The starting design is an antibody Fv that sits against a largely helical patch of a DUF982 domain-containing protein from the Rhizobium/Agrobacterium group. All structures and outcomes here come from computation, and experiments might show otherwise.

Target: MANTLFDKPLFVKTSRYVQELASLEDVFDFLDEWPIDKRGDTYEVLSKACRMAAQGIFPLPAIRENVRRFLLKERVLANIEEVPLFAGRTTDRNLGS

Starting design: VH: QVQLQESGAELVRPGASVKLSCKASGYNSKNYYINWVKQRPGQGLEWIGNIILSSGDTNYNQKFKDKATLTVDKSSNTAYIQLSSPTSEDSAVYYCTRIGERRSYWGQGTTLTVSA VL: DIQLTQSPALMSASPGEKVTMTCSASSSVDMLYWYQQKPRSSPKPWIYLTSNLQSGVPARFSGSGSGTSYSLTISSMEAEDAATYYCQQSSRSSITFGGGTKLELK

The predicted pose of the binder on its target:
């Protein structure tokens, strides 16, 4: 929608790389790739909250926090100390277009 | 990049078994649905069903549950649709597609012609 | 399950005209998607999550709606916009398409 950019990005550690989630759009891309066999209640709640945020119903800062908690629970949240601050800026963080 | 490559056009006689394929490639995991969509000449899009590449689990549109069988070959990352007892009403373009919340990717379509 | 009804089935517009087409759902849907299809081509993703343009879609396109009533609007018709447009919804693990609106250049 209008502003979907987080004030600070979140980082997801995968098997061999770190994925940056800087926006609601990045979160939708991440959720689309989340393993189907792991799509339980917390995934469904988060997915619905993200759709509500896309409609302007749910506030974006609350989405960032919900995503952070999801990543933590799934043990894939990368801390800022584990990720070089500017690594992959143009490839991982750009809004795209 | 995610790419879906479908098998080539097919011409079959009524009742002959036919099996179309969709090979998925790209950087993404196998944990997503491959959907099959039918489009008859000059007609709209009809969802047939989907299958998870990694598990083979399926969901079917009830209209097609007795017509279509969806399978996967996990080792080749390929999804298949088999049509039972084809008739002229099965003549259509068959698309495989991955539909997400933000992005969707479509194969080029496979034209199936069932001779009269 | 949910049926999507698109109106009109066929329409034409001259360059510069505003175009609006609708997609009605038999029951409330969360989000609606739009595809553009030209002859001999697969459908192209056009609008996602009701109102968001896919990359490369001209800014003259917009989508709106909620509940059971949705629309796609072209603020000023261009020749390249002549195509068939389909709406689509996803619920759980099933998908429904509308019947399509064919837009022709007048």
């Amino acid at each position: 929608m209008a502003n979907t950019l987080f004030d600070k990005p979140l980082f997801v550690k995968t098997s061999r790389y770190v994925q940056e989630l800087a926006s609601l759009e990045d979160v939708f891309d991440f959720l689309d790739e989340w393993p189907i066999d792991k799509r339980g209640d917390t995934y469904e709640v988060l997915s619905k909250a993200c759709r509500m945020a896309a409609q302007g119903i749910f506030p974006l800062p609350a989405i960032r926090e919900n995503v952070r908690r999801f990543l933590l629970k799934e043990r894939v949240l990368a801390n800022i100390e584990e990720v070089p601050l500017f690594a992959g800026r143009t490839t991982d963080r750009n809004l795209g277009s | 990049q995610v790419q879906l490559q479908e098998s080539g056009a097919e011409l079959v006689r009524p009742g002959a078994s036919v099996k179309l394929s969709c090979k998925a490639s790209g950087y993404n995991s196998k944990n997503y649905y491959i959907n099959w969509v039918k489009q008859r000449p000059g007609q709209g899009l009809e969802w047939i069903g989907n299958i998870i590449l990694s598990s083979g689990d399926t969901n079917y549109n009830q209209k097609f549950k007795d017509k279509a069988t969806l399978t996967v070959d996990k080792s080749s990352n390929t999804a298949y649709i088999q049509l039972s007892s084809p008739t002229s009403e099965d003549s259509a373009v068959y698309y495989c597609t991955r539909i997400g919340e933000r992005r969707s990717y479509w194969g080029q379509g496979t034209t199936l012609t069932v001779s009269a | 399950d949910i049926q999507l009804t698109q109106s009109p089935a066929l329409m034409s517009a001259s360059p510069g005209e505003k175009v609006t087409m609708t997609c009605s759902a038999s029951s409330s849907v969360d989000m609606l998607y739009w595809y553009q299809q030209k002859p001999r081509s697969s459908p192209k993703p056009w609008i996602y999550l009701t109102s968001n343009l896919q990359s490369g879609v001209p800014a003259r396109f917009s989508g709106s709606g909620s509940g059971t009533s949705y629309s796609l609007t072209i603020s000023s018709m261009e020749a390249e916009d002549a195509a068939t447009y389909y709406c689509q919804q996803s619920s759980r693990s099933s998908i429904t398409f509308g019947g399509g609106t064919k837009l022709e250049l007048k």

The prefixes H: and L: mark the heavy and light chains, each numbered sequentially, and residues without a prefix are the target's. CDR-H3 lies against F28 and the acidic E25, D29, D32 and E33. CDR-H1 and CDR-H2 cover the loop at P35 and I36, while the light chain meets M1, F28, R51, A54 and Q55. Each candidate is made from the best design so far, the template, and compared with it.

Problem: L:M31, in CDR-L1, rests against R51, A54 and Q55. What does the replacement M to E at position 31 do?

Solution: Computed binding goes down, and the template stands. L:E31 lies against R51 and hydrogen-bonds to Q55, but forms no salt bridge and leaves A54. H:R98 also loses its salt bridge with E33. R51 already pairs with L:D30 and H:E101, so another acid may have little to gain.

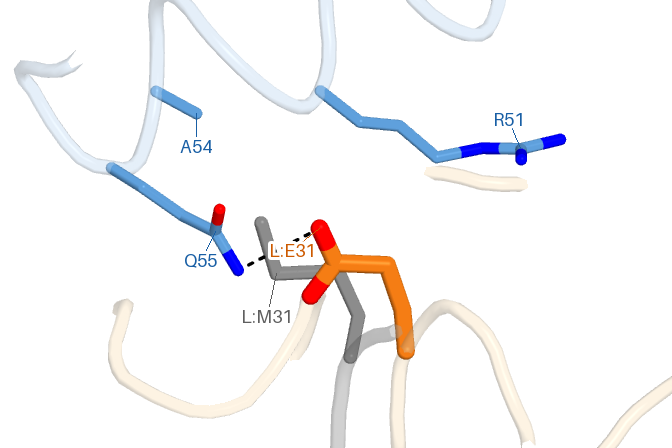
M to E at L:31 beside R51, A54 and Q55, with the old side chain gray, the new one orange and target residues blue. These views use one predicted model apiece and draw its polar contacts as dashes; the discussion ignores those that don't recur across predictions.

Problem: H:E101, in CDR-H3, lies against F28 and D32, makes a backbone hydrogen bond to D32 and forms a salt bridge with R51. How does E to L at position 101 fare?

Solution: Computed binding goes up, and this candidate becomes the template. Leucine gives up the salt bridge but keeps the other contacts and adds L31. Nearby, L:L49 gains R51 and L:M31 loses Q55. The surface around F28 and L31 probably suits a hydrocarbon better than an acid, especially with the negative D32 alongside.

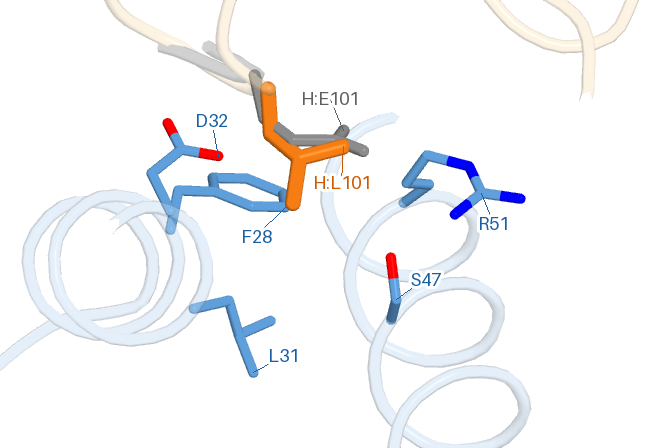
E to L at H:101, with F28, L31, D32, S47 and R51.

Problem: H:R103, also in CDR-H3, leans on D29 and forms a salt bridge with it. What follows from R to L at position 103?

Solution: The template changes again, because computed binding goes up. Leucine only grazes D29 and D32, while L:Y48 gains contact with F28. Since H:R102 also pairs with D29, the lost bridge may have been dispensable, and the benefit may come indirectly from how the neighbors settle.

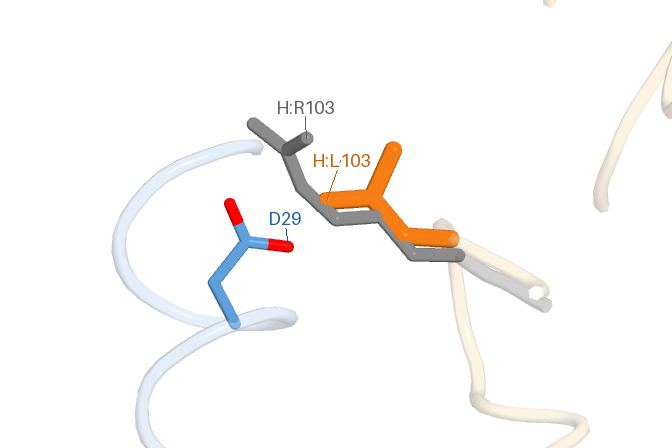
R to L at H:103, with D29.

Problem: H:L101 contacts F28, L31 and D32, and H:L103 brushes D29 and D32. What happens with L to F at position 101 together with L to H at position 103?

Solution: Computed binding goes down sharply, so both leucines stay. H:F101 extends its contacts to S47 and R51, H:H103 just reaches D29, and L:Y48 leaves F28. The rigid phenyl ring may crowd the site despite touching more of it, though either replacement could be responsible.

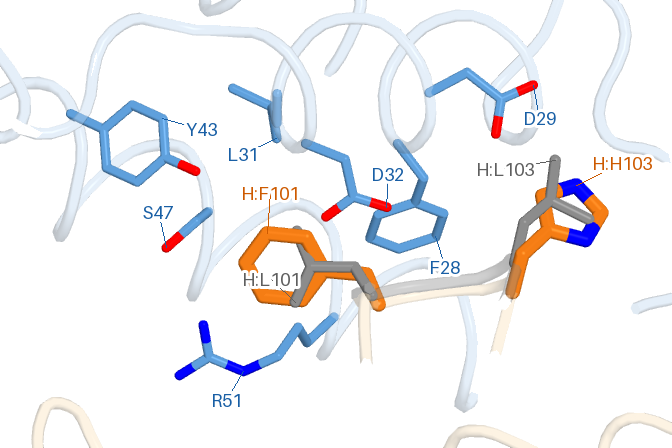
L to F at H:101 and L to H at H:103, with F28, D29, L31, D32, S47 and R51.

Problem: H:R102 touches E25 and pairs with D29, while the framework residue L:Y48 rests on F28. What comes of R to G at heavy position 102 with Y to N at light position 48?

Solution: This candidate is dropped, as computed binding goes a long way down. Glycine offers only a backbone hydrogen bond to D32, and asparagine finds no lasting contact. H:L101 also stops packing against D32, and L:L49 against R51. Losing a charge pair and an aromatic contact together is the likely cost, in unknown proportions.

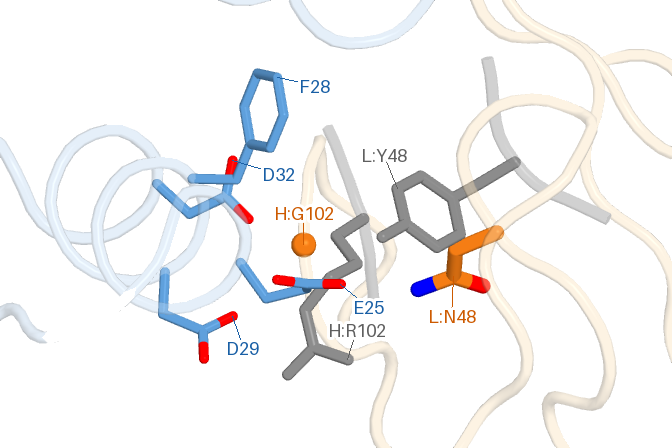
R to G at H:102 and Y to N at L:48, with E25, F28, D29 and D32.

Problem: H:N31, in CDR-H1, sits against P35 and I36. How does N to K at position 31 compare?

Solution: Computed binding goes down, and asparagine stays. Lysine keeps P35, loses I36 and gains no salt bridge, although D37 is near. A short side chain seems to fit this loop more closely.

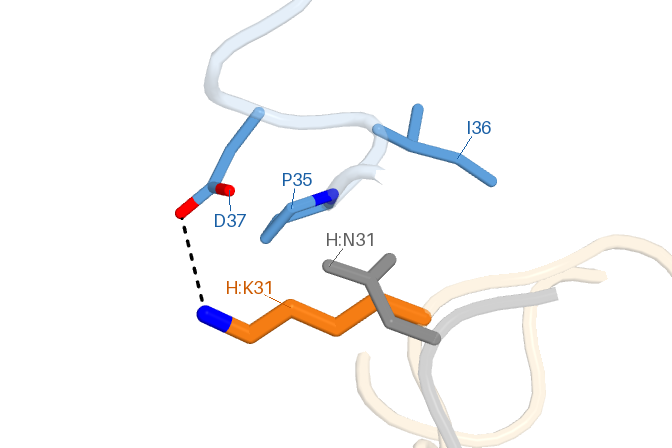
N to K at H:31, with P35, I36 and D37.

Problem: L:D30, in CDR-L1, forms a salt bridge with R51. What is the effect of D to A at position 30?

Solution: The template holds, since computed binding goes down. Alanine merely skims Q55. With H:E101 gone, L:D30 is the binder's only acid paired with R51, which probably makes its charge hard to spare.

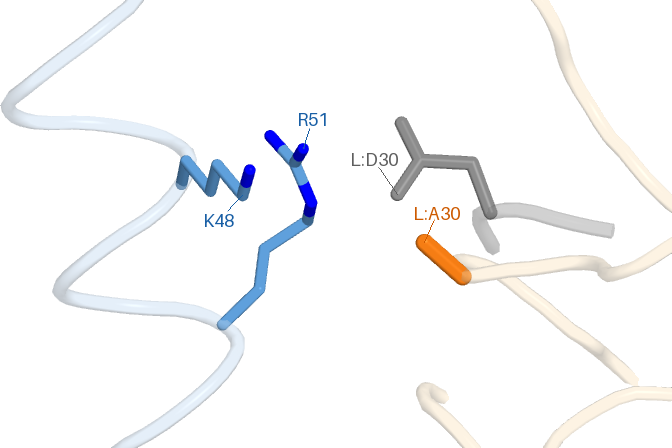
D to A at L:30, with K48 and R51.

Problem: H:Y33, in CDR-H1, lies against I36. Where does Y to D at position 33 lead?

Solution: Computed binding stays about level, and tyrosine is retained. Aspartate has no stable contact with the target, and H:R98 loses its bridge to E33 and comes near the like-charged R39. These changes look unfavorable, so the contacts do not explain the result.

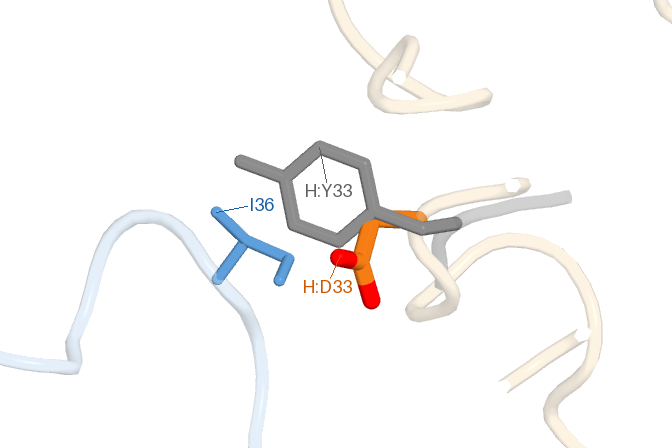
Y to D at H:33, with I36.

Problem: H:Y32, in CDR-H1, grazes I36, and H:R102 touches E25 and pairs with D29. What about Y to I at position 32 with R to K at position 102?

Solution: Computed binding hardly moves, leaving the template in place. Isoleucine also grazes I36. Lysine keeps the D29 bridge, trades E25 for packing on F28 and D29, and bonds to D32 through its backbone. Hydrogen bonds involving backbone also join H:N28 to E33, H:N31 to W34 and H:L103 to D32, while the bridge from H:R98 to E33 disappears. Gains and losses may cancel, with either basic residue able to serve D29.

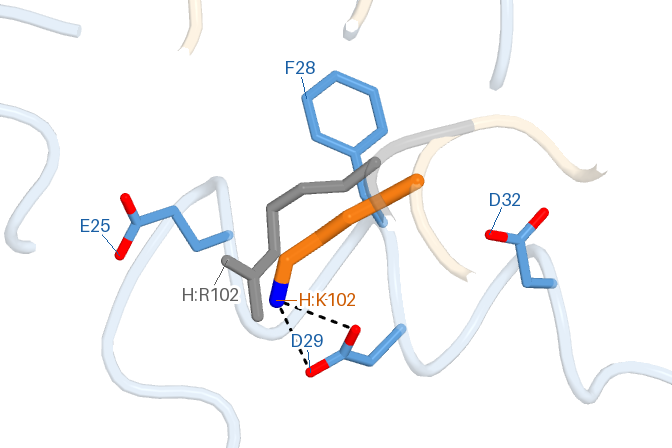
R to K at H:102, with E25, F28, D29 and D32.

Problem: L:N52, in CDR-L2, has only a glancing contact with A54. Does N to T at position 52 matter?

Solution: Computed binding goes down, so the replacement is set aside. Threonine settles against M1, while L:Y48 loses F28. Its branched side chain may shift this edge of the interface, but the contacts give no firm explanation.

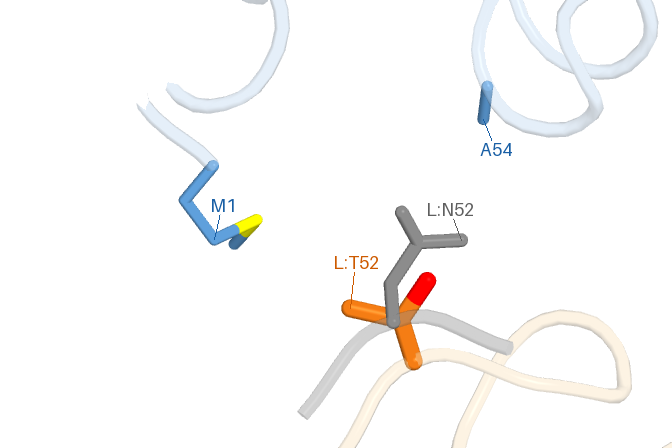
N to T at L:52, with M1 and A54.

Problem: H:L101 lies against F28, L31 and D32, with a backbone hydrogen bond to D32. What does L to N at position 101 bring?

Solution: Leucine keeps its place, as computed binding goes down. Asparagine retains F28 and the backbone bond and adds a hydrogen bond to D32, but no longer packs against L31 or D32. The two side chains are similar in shape, which suggests that nonpolar contact is worth more here than the added bond.

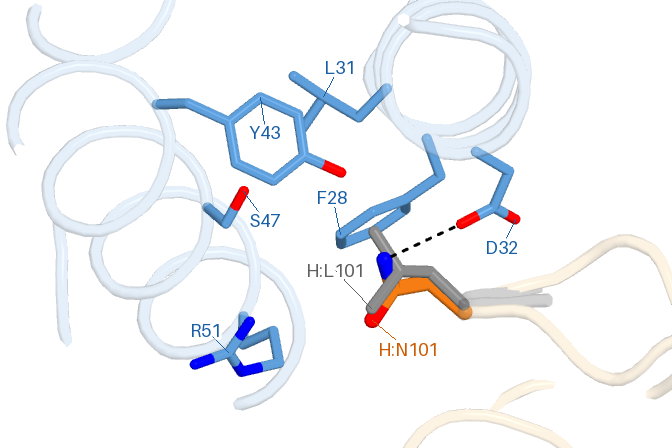
L to N at H:101, with F28, L31, D32, S47 and R51.

Problem: H:G100, in CDR-H3, brushes D32, and L:Y48 rests on F28. How does G to S at heavy position 100 fare alongside Y to F at light position 48?

Solution: Computed binding goes down steeply, and neither is kept. Serine touches and hydrogen-bonds to D32, while phenylalanine leaves F28 and only skims M1. The loop may need glycine's flexibility, or the tyrosine hydroxyl may help position its ring; this pair cannot separate the two ideas.

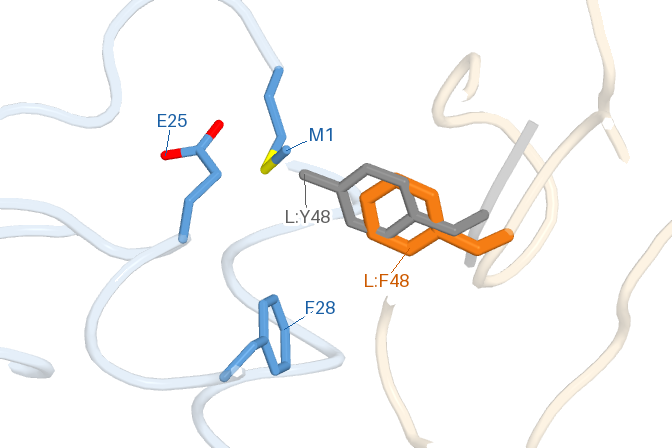
Y to F at L:48, with M1, E25 and F28.

Problem: L:D30 still pairs with R51. What happens with D to F at position 30?

Solution: By a wide margin, computed binding goes down, and aspartate remains. Phenylalanine spreads over R51, M52, Q55 and I57 and makes a backbone hydrogen bond to Q55. As with alanine, the missing charge is the likely cost, and the bulky ring may add strain.

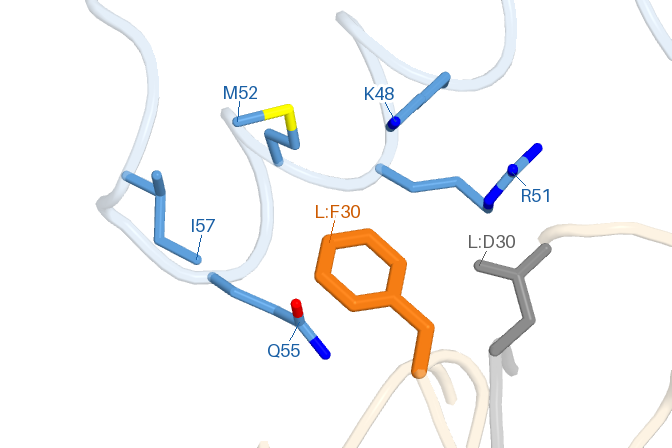
D to F at L:30, with K48, R51, M52, Q55 and I57.

Problem: H:L103 grazes D29 and D32, and L:D30 pairs with R51. What results from L to R at heavy position 103 with D to W at light position 30?

Solution: Computed binding goes far down, leaving the template unchanged. Arginine restores its D29 bridge, and tryptophan leans on K48 with a backbone bond to Q55. H:R102 gains a backbone bond to D32, and L:Y48 loses F28. Both replacements plausibly contribute, since arginine trails leucine at H:103 and the other losses of L:D30 also lower computed binding.

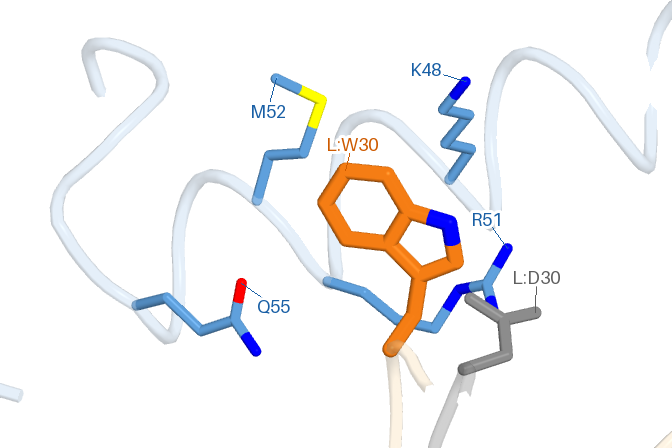
D to W at L:30, with K48, R51, M52 and Q55.

Problem: H:Y32 grazes I36, and L:M31 now touches only R51. What does Y to F at heavy position 32 do together with M to E at light position 31?

Solution: Computed binding goes up, and both replacements enter the template. H:F32 still only grazes I36, while L:E31 lies against R51 and forms a salt bridge with it. H:L101 gains R51, L:D30 makes a backbone bond to Q55, and L:Y48 moves from F28 to M1. The same glutamate lowers computed binding in the starting design, so the departure of H:E101 may have freed R51 for it. Phenylalanine is not tested alone, however, and the credit cannot be divided.

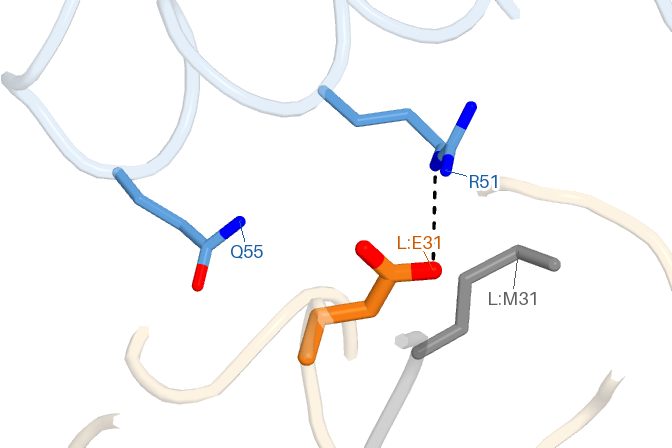
M to E at L:31, with R51 and Q55.

Problem: H:F32 brushes I36, and H:L103 brushes D29 and D32. How does F to V at position 32 with L to K at position 103 compare?

Solution: The template survives, because computed binding goes down. Valine keeps the faint I36 contact, and lysine packs against D29 and pairs with it. As with arginine, a salt bridge from H:103 seems to bring no net benefit, though the smaller residue at H:32 could also be the cause.

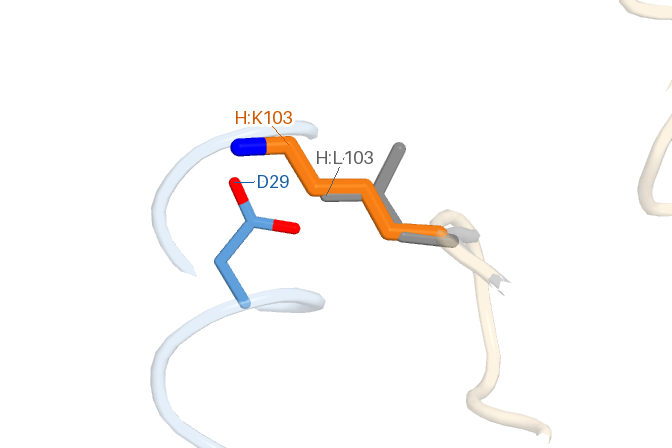
L to K at H:103, with D29.

Problem: H:R98, in CDR-H3, pairs with E33 and hydrogen-bonds to the backbone of D32, while L:E31 pairs with R51. What follows from R to D at heavy position 98 with E to H at light position 31?

Solution: Computed binding goes down greatly, and the candidate is discarded. The complex cannot be placed with confidence, so its contacts are unknown. An acid facing D32 and E33 would probably be repelled, and histidine cannot supply the negative charge that suits R51, but neither effect is isolated.

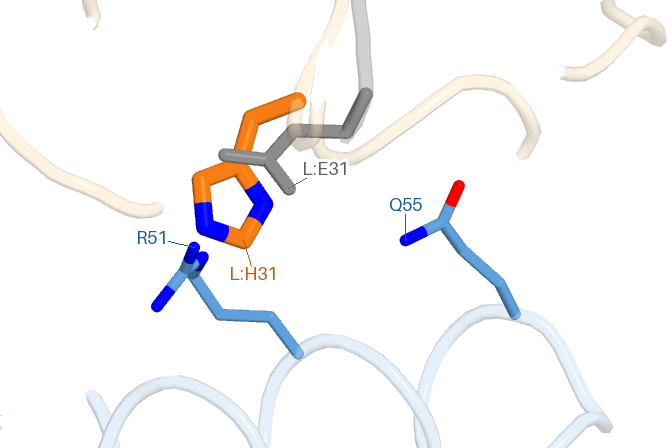
E to H at L:31, with the variant overlaid on the template's pose beside R51 and Q55.

The best design overall carries E to L at H:101, R to L at H:103, Y to F at H:32 and M to E at L:31. Its computed binding is far above that of the start, and its interface is predicted with confidence.

Final design: VH: QVQLQESGAELVRPGASVKLSCKASGYNSKNFYINWVKQRPGQGLEWIGNIILSSGDTNYNQKFKDKATLTVDKSSNTAYIQLSSPTSEDSAVYYCTRIGLRLSYWGQGTTLTVSA VL: DIQLTQSPALMSASPGEKVTMTCSASSSVDELYWYQQKPRSSPKPWIYLTSNLQSGVPARFSGSGSGTSYSLTISSMEAEDAATYYCQQSSRSSITFGGGTKLELK

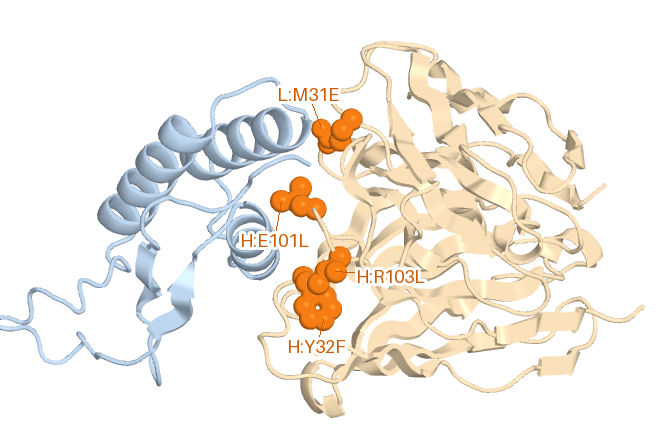
The whole final complex, with the target pale blue, the binder pale orange and the side chains that differ from the start as orange spheres.

For this target, the predictions favor a medium-sized nonpolar side chain at H:101, where leucine meets F28 and L31, with matching charges on either side. On the acidic side, basic residues at H:102 and H:98 pair with D29 and E33, although the E33 bridge can vanish with little net change. On the basic side, L:D30 pairs with K48 and R51, and glutamate at L:31 joins it at R51 in a design with no acid at H:101. Leucine is favored at H:103 despite its scant contact, and asparagine at H:31 and L:52. H:Y33 appears more tolerant of change.

The predictions argue against polar residues at H:101, arginine at H:103 and removing the charge at L:30, even for a ring that touches more of the target. Evidence from paired replacements also urges caution with an aromatic at H:101, an acid at H:98 and changes to H:G100 or L:Y48.